# Reshaping a nanobody against a winged helix-turn-helix regulator

The target was a winged helix-turn-helix transcriptional regulator from Eubacteriales, possibly a single domain of it.

Target sequence: MTQKNDFYDENAELLKALSNPTRLKIICLLSENKCNVVSIETSLGIKQSNISRQLFVLKSAGIVKGEREGNEIFYEIINEKVIRLVNCLEN

Starting nanobody sequence: QVQLVETGGGLVQAGGSLRLSCVASGGNFSIYVVGWFRQAPGKERDFVAGIFMSGSNTYYQDSVKGRFTISRDNAKNTVYLQMNSLKPEDTAVYYCKAAARDRDTDDPYYAVWGRGTLVTVSS

Predicted starting complex, target first:
Amino acid sequence: MTQKNDFYDENAELLKALSNPTRLKIICLLSENKCNVVSIETSLGIKQSNISRQLFVLKSAGIVKGEREGNEIFYEIINEKVIRLVNCLEN
Amino acid sequence: QVQLVETGGGLVQAGGSLRLSCVASGGNFSIYVVGWFRQAPGKERDFVAGIFMSGSNTYYQDSVKGRFTISRDNAKNTVYLQMNSLKPEDTAVYYCKAAARDRDTDDPYYAVWGRGTLVTVSS
Repeated sequence: MTQKNDFYDENAELLKALSNPTRLKIICLLSENKCNVVSIETSLGIKQSNISRQLFVLKSAGIVKGEREGNEIFYEIINEKVIRLVNCLEN
Repeated sequence: QVQLVETGGGLVQAGGSLRLSCVASGGNFSIYVVGWFRQAPGKERDFVAGIFMSGSNTYYQDSVKGRFTISRDNAKNTVYLQMNSLKPEDTAVYYCKAAARDRDTDDPYYAVWGRGTLVTVSS
């Protein structure tokens, strides 16, 4: 069962993972459709190694998952709270 | 295979404007994200502006914000870069790059570059 401390600790960690402009841009892209690293790099102009590090932070926080499709890994948002947060920030 | 051709480069005086076009053939362009990049002599290819599939998300290098505008017309398979208030430091070969976001296509390419178009800004 989730205790009150777990609720605050978990959501604080979620918010820390989102408190970065690059990670927010990535999340906004992923909210439209799933993307591989090359597509994110092409859109944001940030080196693929930096994008991979940011995706690792998002994945570690349970916000995104990566799935292999052919020779590429595609990422998508899996946290429903983040989807609602992005919609709130964009509207 | 998707192929990209840039047009609209040329010589222009500082303060002037140019509109670059990146025309795609050989695929469904609406599933591609597109970026404009530029390479000045002796420098690495550097990001200028990017646009997502729907055209709703656009991103700019800080040095071009407010001067350059990226847009797309998916019906014409074309992405534009409107360049205003041009400076000599904008002189470069400009390349468009397309990268597929959706893996439903049989296209084996994940990214493709155009051949480039030269922009020269004289002072």

The target site combined helical residues, including Cys28, Leu29, Glu32, Ser39, Thr42 and Glu90, with the Asn33 to Asn36 loop and the strand residues Glu72 and Phe74. Numbering is sequential along each chain, not by an antibody scheme.

All structures and binding effects described here were predicted, not measured. Each design was compared with the parent sequence, the best one up to that point.

## 1. Gly35Asp

The starting nanobody had no reliable placement on the target, so Gly35 in its CDR1 had no assignable contacts. Replacement with aspartate was predicted to weaken binding. The placement remained uncertain, leaving no contacts to explain why.

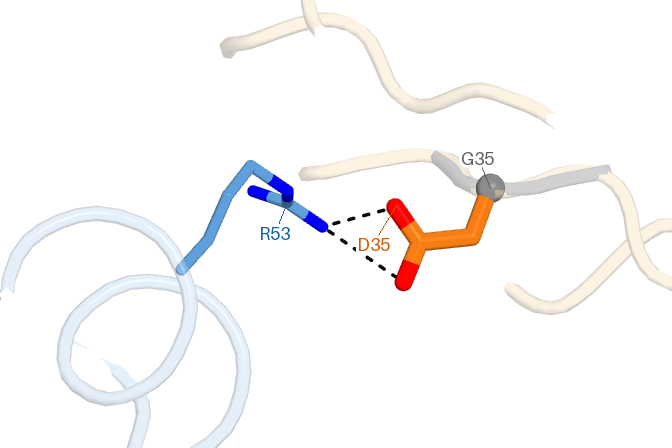
Gly35Asp near target Arg53, with the old binder overlaid on the new pose, the old residue gray, the new orange and the target's blue. Here and below, any dashes link polar atoms that lie close in one sampled model; the discussion ignores those that don't recur across predictions.

## 2. Gly50Gln

Glutamine replaced Gly50 in CDR2, whose partners were likewise unknown. The design ranked lower. It too lacked a dependable binding mode, so the cause was unclear.

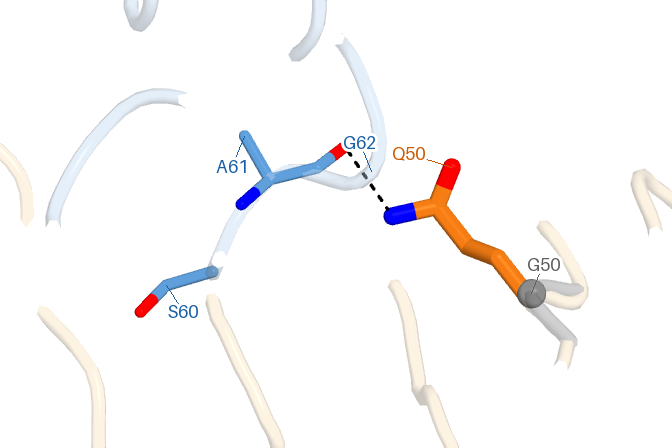
Gly50Gln near target Ser60, Ala61 and Gly62, with the old binder overlaid on the new pose.

## 3. Asn57Trp

Asn57 in CDR2, also without defined contacts, became tryptophan. Predicted binding was essentially unchanged, and the parent sequence was retained. A large aromatic ring here did not settle the nanobody onto a site.

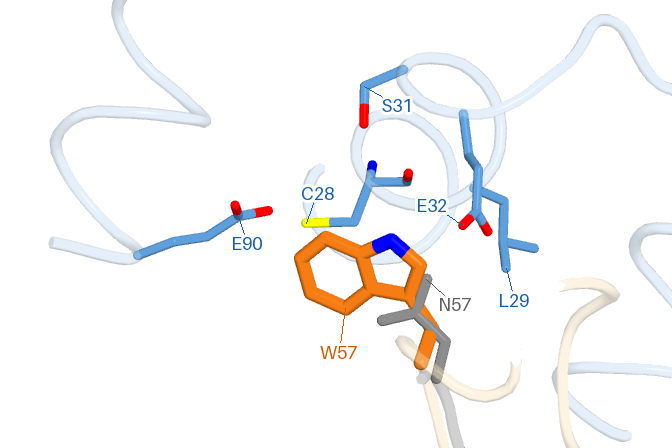
Asn57Trp with target Cys28, Leu29, Glu32 and Glu90.

## 4. Asn57Arg

The same Asn57 was replaced with arginine. This design was expected to be a much stronger binder and became the parent sequence.

The nanobody now had a well-defined position. Its Arg57 formed salt bridges with target Glu32 and Glu90, lay against target Cys28 and hydrogen-bonded to that residue's backbone. Arginine's long chain ends in a positive group with several hydrogen-bond donors, which probably suited this acidic patch as tryptophan's neutral bulk could not.

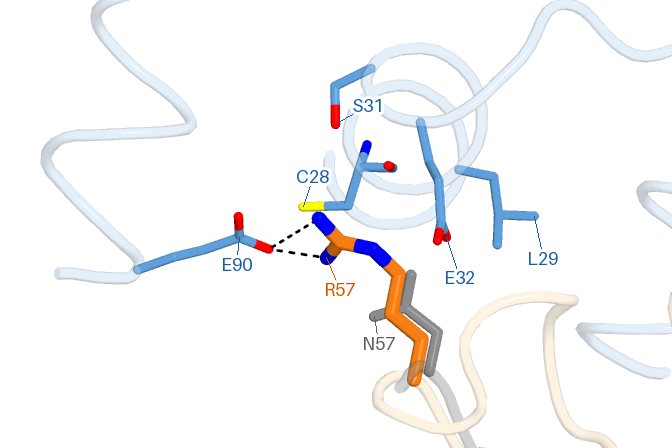
Asn57Arg with target Cys28, Leu29, Glu32 and Glu90.

## 5. Phe52Tyr

Phe52 in CDR2 rested against target Leu29, Glu32 and Cys35. Adding a hydroxyl to make tyrosine was disfavored by the calculation.

Tyr52 kept those contacts and hydrogen-bonded to the target backbone at Leu29 and Asn33, while binder Arg57 gained packing against target Glu32. The new bonds may not have repaid the cost of stripping water from the hydroxyl.

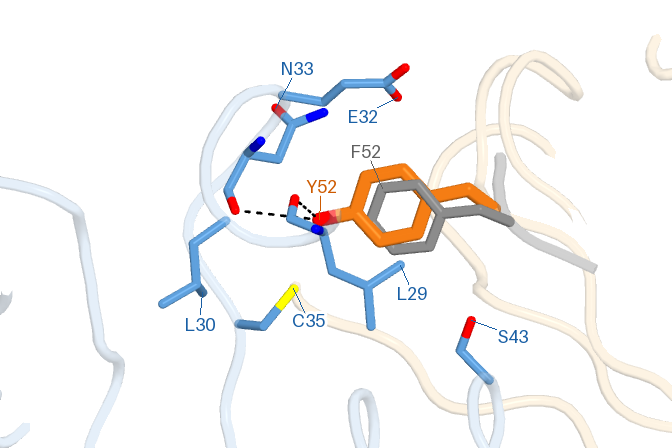
Phe52Tyr with target Leu29, Glu32, Asn33 and Cys35.

## 6. Gly35Thr, Gly50Arg, Arg101Tyr and Ala111Pro

Before these replacements, Gly35 grazed target Thr42, Gly50 grazed Thr42 and Ser43, and Ala111 just reached Val38. Arg101 in CDR3 formed a salt bridge with target Glu69 and leaned on Phe74, close to the like-charged Lys34.

Predicted binding was far weaker, and the nanobody could no longer be placed reliably. Crowding at the glycines or loss of the salt bridge could have contributed, but the effects were not separable.

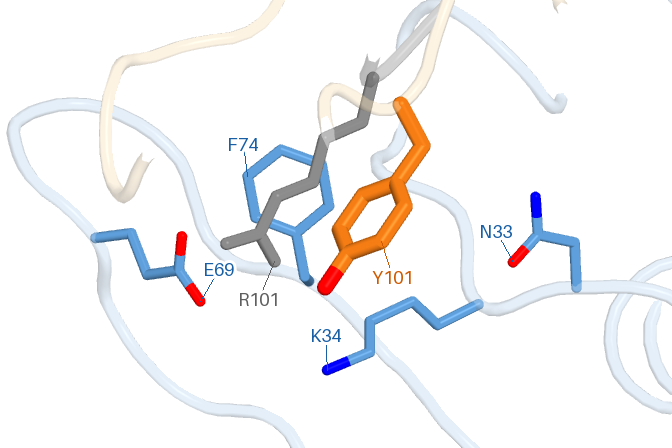
Arg101Tyr, overlaid on the parent's pose, with target Lys34, Glu69 and Phe74.

## 7. Gly35Arg

Binder Gly35, in glancing contact with target Thr42, was changed alone to arginine. The design ranked far lower and lost its defined binding mode. Since aspartate had also been disfavored here, lack of room was a likelier cause than charge.

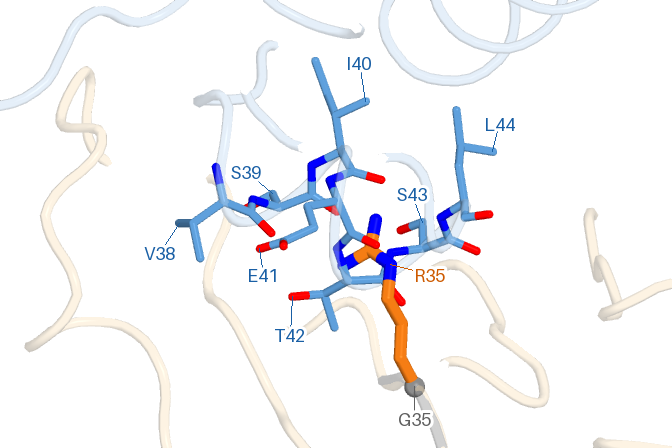
Gly35Arg, overlaid on the parent's pose, with target Val38 through Leu44.

## 8. Arg57Gln

Glutamine replaced Arg57, which bridged target Glu32 and Glu90 and engaged Cys28. The replacement was predicted to weaken binding. Gln57 still lay against target Cys28 but made neither the salt bridges nor the backbone hydrogen bond, suggesting that a long polar side chain was insufficient without the positive charge.

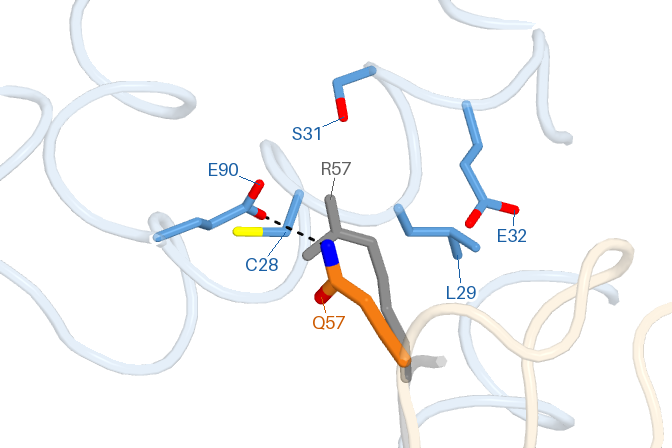
Arg57Gln with target Cys28, Glu32 and Glu90.

## 9. Val33Ala

Val33 in CDR1, which sat against target Ser39 and Thr42, was trimmed to alanine. The calculation favored this design, and it became the parent sequence. Ala33 retained only the packing against target Ser39. The contacts did not explain the gain, though a smaller side chain may have let the helix fit more comfortably.

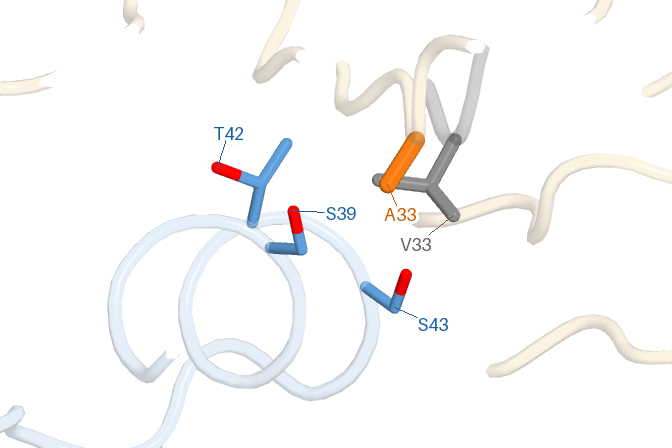
Val33Ala with target Ser39, Thr42 and Ser43.

## 10. Ala33Val, Ser54Asn, Arg101Asp and Tyr110Phe

In the parent sequence, Ala33 touched target Ser39, and Ser54 hydrogen-bonded to target Glu32 through both backbone and side chain. Arg101 now only brushed target Lys34 and Phe74, while Tyr110 had no consistent partner.

The design was expected to be a far weaker binder, and its placement became uncertain. Restoring valine undid an earlier gain, and Asn54 may have disturbed the hydrogen bonds, but no single replacement could be blamed.

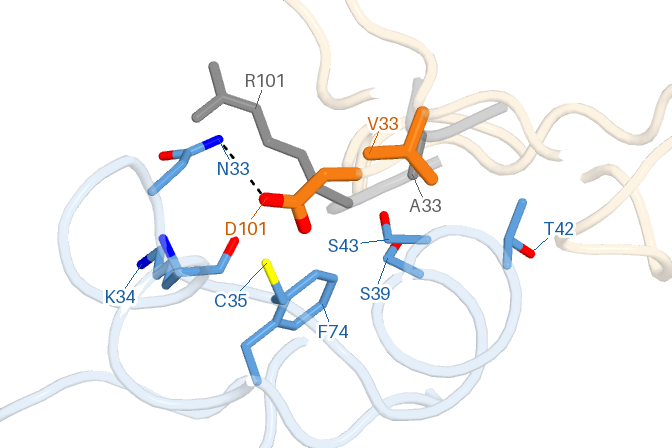
Arg101Asp and Ala33Val with target Lys34, Ser39, Thr42 and Phe74.

## 11. Phe52Tyr

Tyrosine was tried again, now alongside Ala33, with Phe52 still contacting target Leu29, Glu32 and Cys35. The design ranked lower. Tyr52 preserved that packing and bonded to the backbone of target Asn33, but binder Met53 lost its contact with Asn33. Once more, the hydroxyl apparently cost more than it returned.

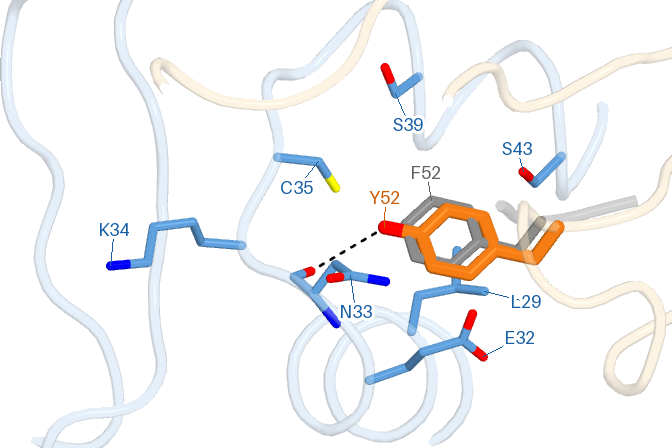
Phe52Tyr with target Leu29, Glu32, Asn33 and Cys35.

## 12. Tyr32Asn, Phe52Tyr, Ser56Gly and Tyr110Arg

Binder Tyr32 and Tyr110 had no persistent target contacts, Ser56 skimmed target Glu32, and Phe52 lay on target Leu29, Glu32 and Cys35. Together, the replacements were predicted to strengthen binding, and all four were carried forward.

Tyr52 now bonded to the backbone of target Lys34 and nestled against Leu29, Asn33, Cys35 and Ser39. Asn32 lightly touched target Asn36, Ser39 and Phe74, Arg110 brushed target Val38, and Gly56 had no steady partner. Binder Ser54 exchanged its hydrogen bonds with target Glu32 for bonding to Asn33. Binder Tyr59 gained a bond to the backbone of target Lys25, and binder Phe37 reached target Gly45, although Met53 lost target Asn33.

The interface seemed to have shifted, perhaps helped by glycine's flexibility, into an arrangement that accommodated tyrosine. The credit belonged to the combination.

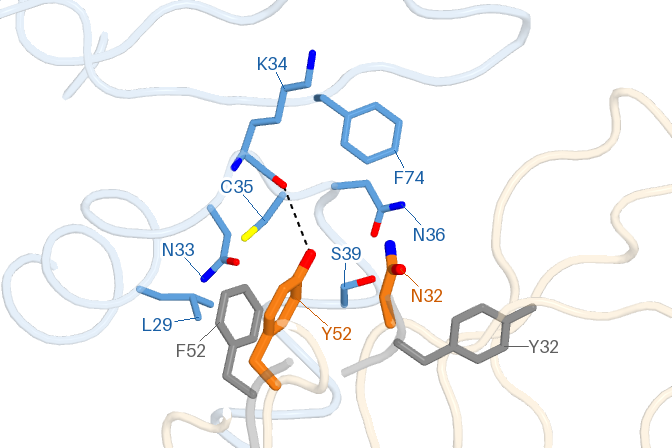
Phe52Tyr and Tyr32Asn with target Leu29, Lys34, Asn36, Ser39 and Phe74.

## 13. Ala33Val, Tyr52Phe, Arg57Asn and Asp106Gly

Ala33 now contacted target Ser39, Thr42 and Ser43. Tyr52 bonded to target Lys34, Arg57 paired with target Glu32 and Glu90, and the backbone of Asp106 bonded to target Asn71. The calculation strongly disfavored these replacements.

Val33 kept alanine's partners, but Phe52 lost the hydrogen bond and Gly106 had no lasting contact. Asn57 touched target Glu32 and bonded to Asn33, without salt bridges. Binder Ser54 and Tyr59 also lost hydrogen bonds, while Asn32 gained one to target Ser39. Given design 8, removing arginine probably explained part of the decline.

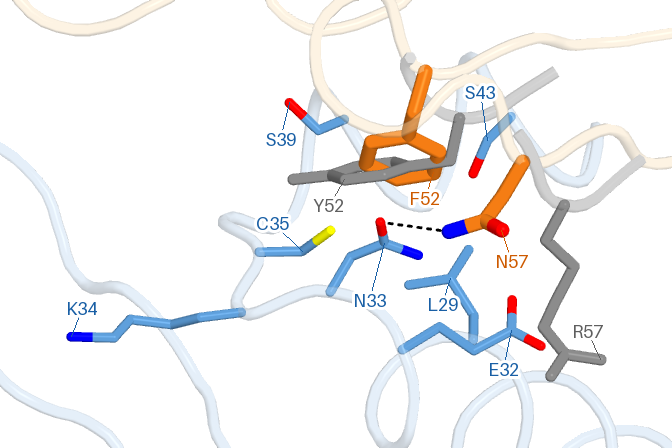
Tyr52Phe and Arg57Asn with target Leu29, Glu32, Asn33 and Lys34.

## 14. Tyr52Val, Arg57Gly, Tyr59Gly and Ala98Asn

Tyr52 and Arg57 held the target's loop and acidic patch, Tyr59 engaged target Lys25, Ser43 and Leu44, and Ala98 grazed target Thr42. With all four replaced, predicted binding was much weaker.

Val52 reached only target Leu29 and Cys35, the glycines made faint contacts, and Asn98 still just grazed Thr42. Binder Pro108 and Tyr109 lost packing against target Glu72 and Phe74, respectively. Removing several large CDR2 side chains likely loosened the wider interface.

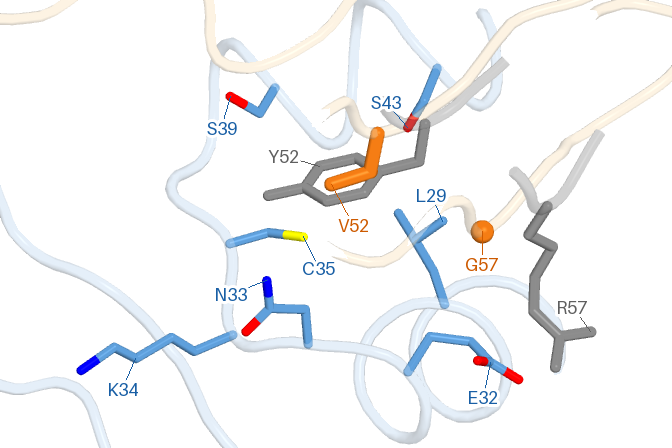
Tyr52Val and Arg57Gly with target Leu29, Glu32 and Cys35.

## 15. Ala111Asp

Aspartate replaced Ala111 in CDR3, which lightly touched target Val38. The design ranked about level with the parent sequence and was not adopted. Asp111 sat near the like-charged target Glu41, while binder Asn32 gained a hydrogen bond to target Ser39. These effects may have offset each other, or both been small.

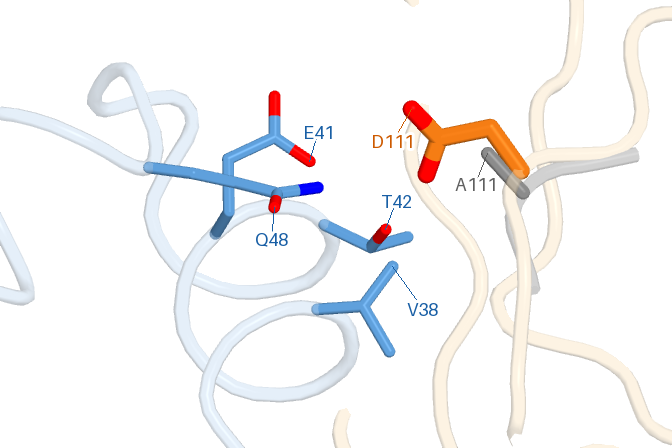
Ala111Asp with target Val38, Glu41, Thr42 and Gln48.

## 16. Gly50Gln

Glutamine was revisited at Gly50, which just reached target Thr42 and Ser43. The design was expected to be a much weaker binder, and no trustworthy placement remained. As the other replacements here also suggested, there was probably little room for a long side chain.

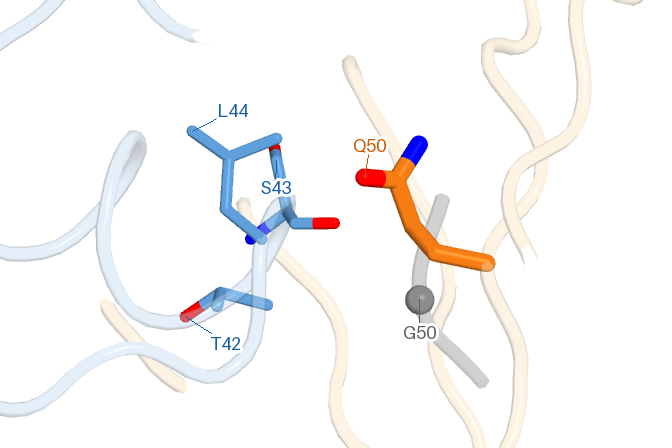
Gly50Gln with target Thr42, Ser43 and Leu44.

## What the predictions favor

Design 12 was the best overall, ranking far above the start with a confidently predicted interface. It carried Tyr32Asn, Val33Ala, Phe52Tyr, Ser56Gly, Asn57Arg and Tyr110Arg.

Final sequence: QVQLVETGGGLVQAGGSLRLSCVASGGNFSINAVGWFRQAPGKERDFVAGIYMSGGRTYYQDSVKGRFTISRDNAKNTVYLQMNSLKPEDTAVYYCKAAARDRDTDDPYRAVWGRGTLVTVSS

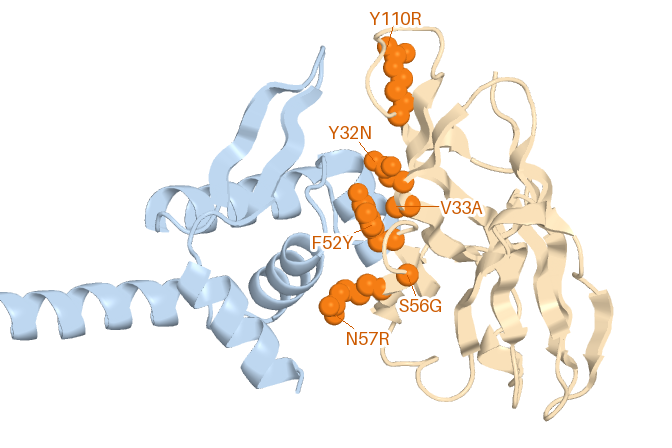
The final complex, with the target pale blue, the binder pale orange and side chains that differ from the start as orange spheres.

The predictions favored an interface anchored by CDR2, above all by arginine at binder position 57, facing target Glu32 and Glu90. Beside it, Ser54 and Tyr59 supplied hydrogen bonds, and an aromatic ring at 52 covered target Leu29 and Cys35. Tyrosine there was favored only with its companion replacements.

Other modelled contacts were never tested individually. Framework Phe37 and Phe47 covered target Ser43 to Gly45, binder Lys97 paired with target Glu41, and binder Asp106, Pro108 and Tyr109 met the target around Asn71 to Phe74.

Opposite the target helix bearing Ser39 and Thr42, the calculations preferred small binder residues: alanine at 33 and glycine at 35 and 50. They argued against adding bulk at those positions, removing the positive charge at 57, or assuming that an extra hydrogen bond must help.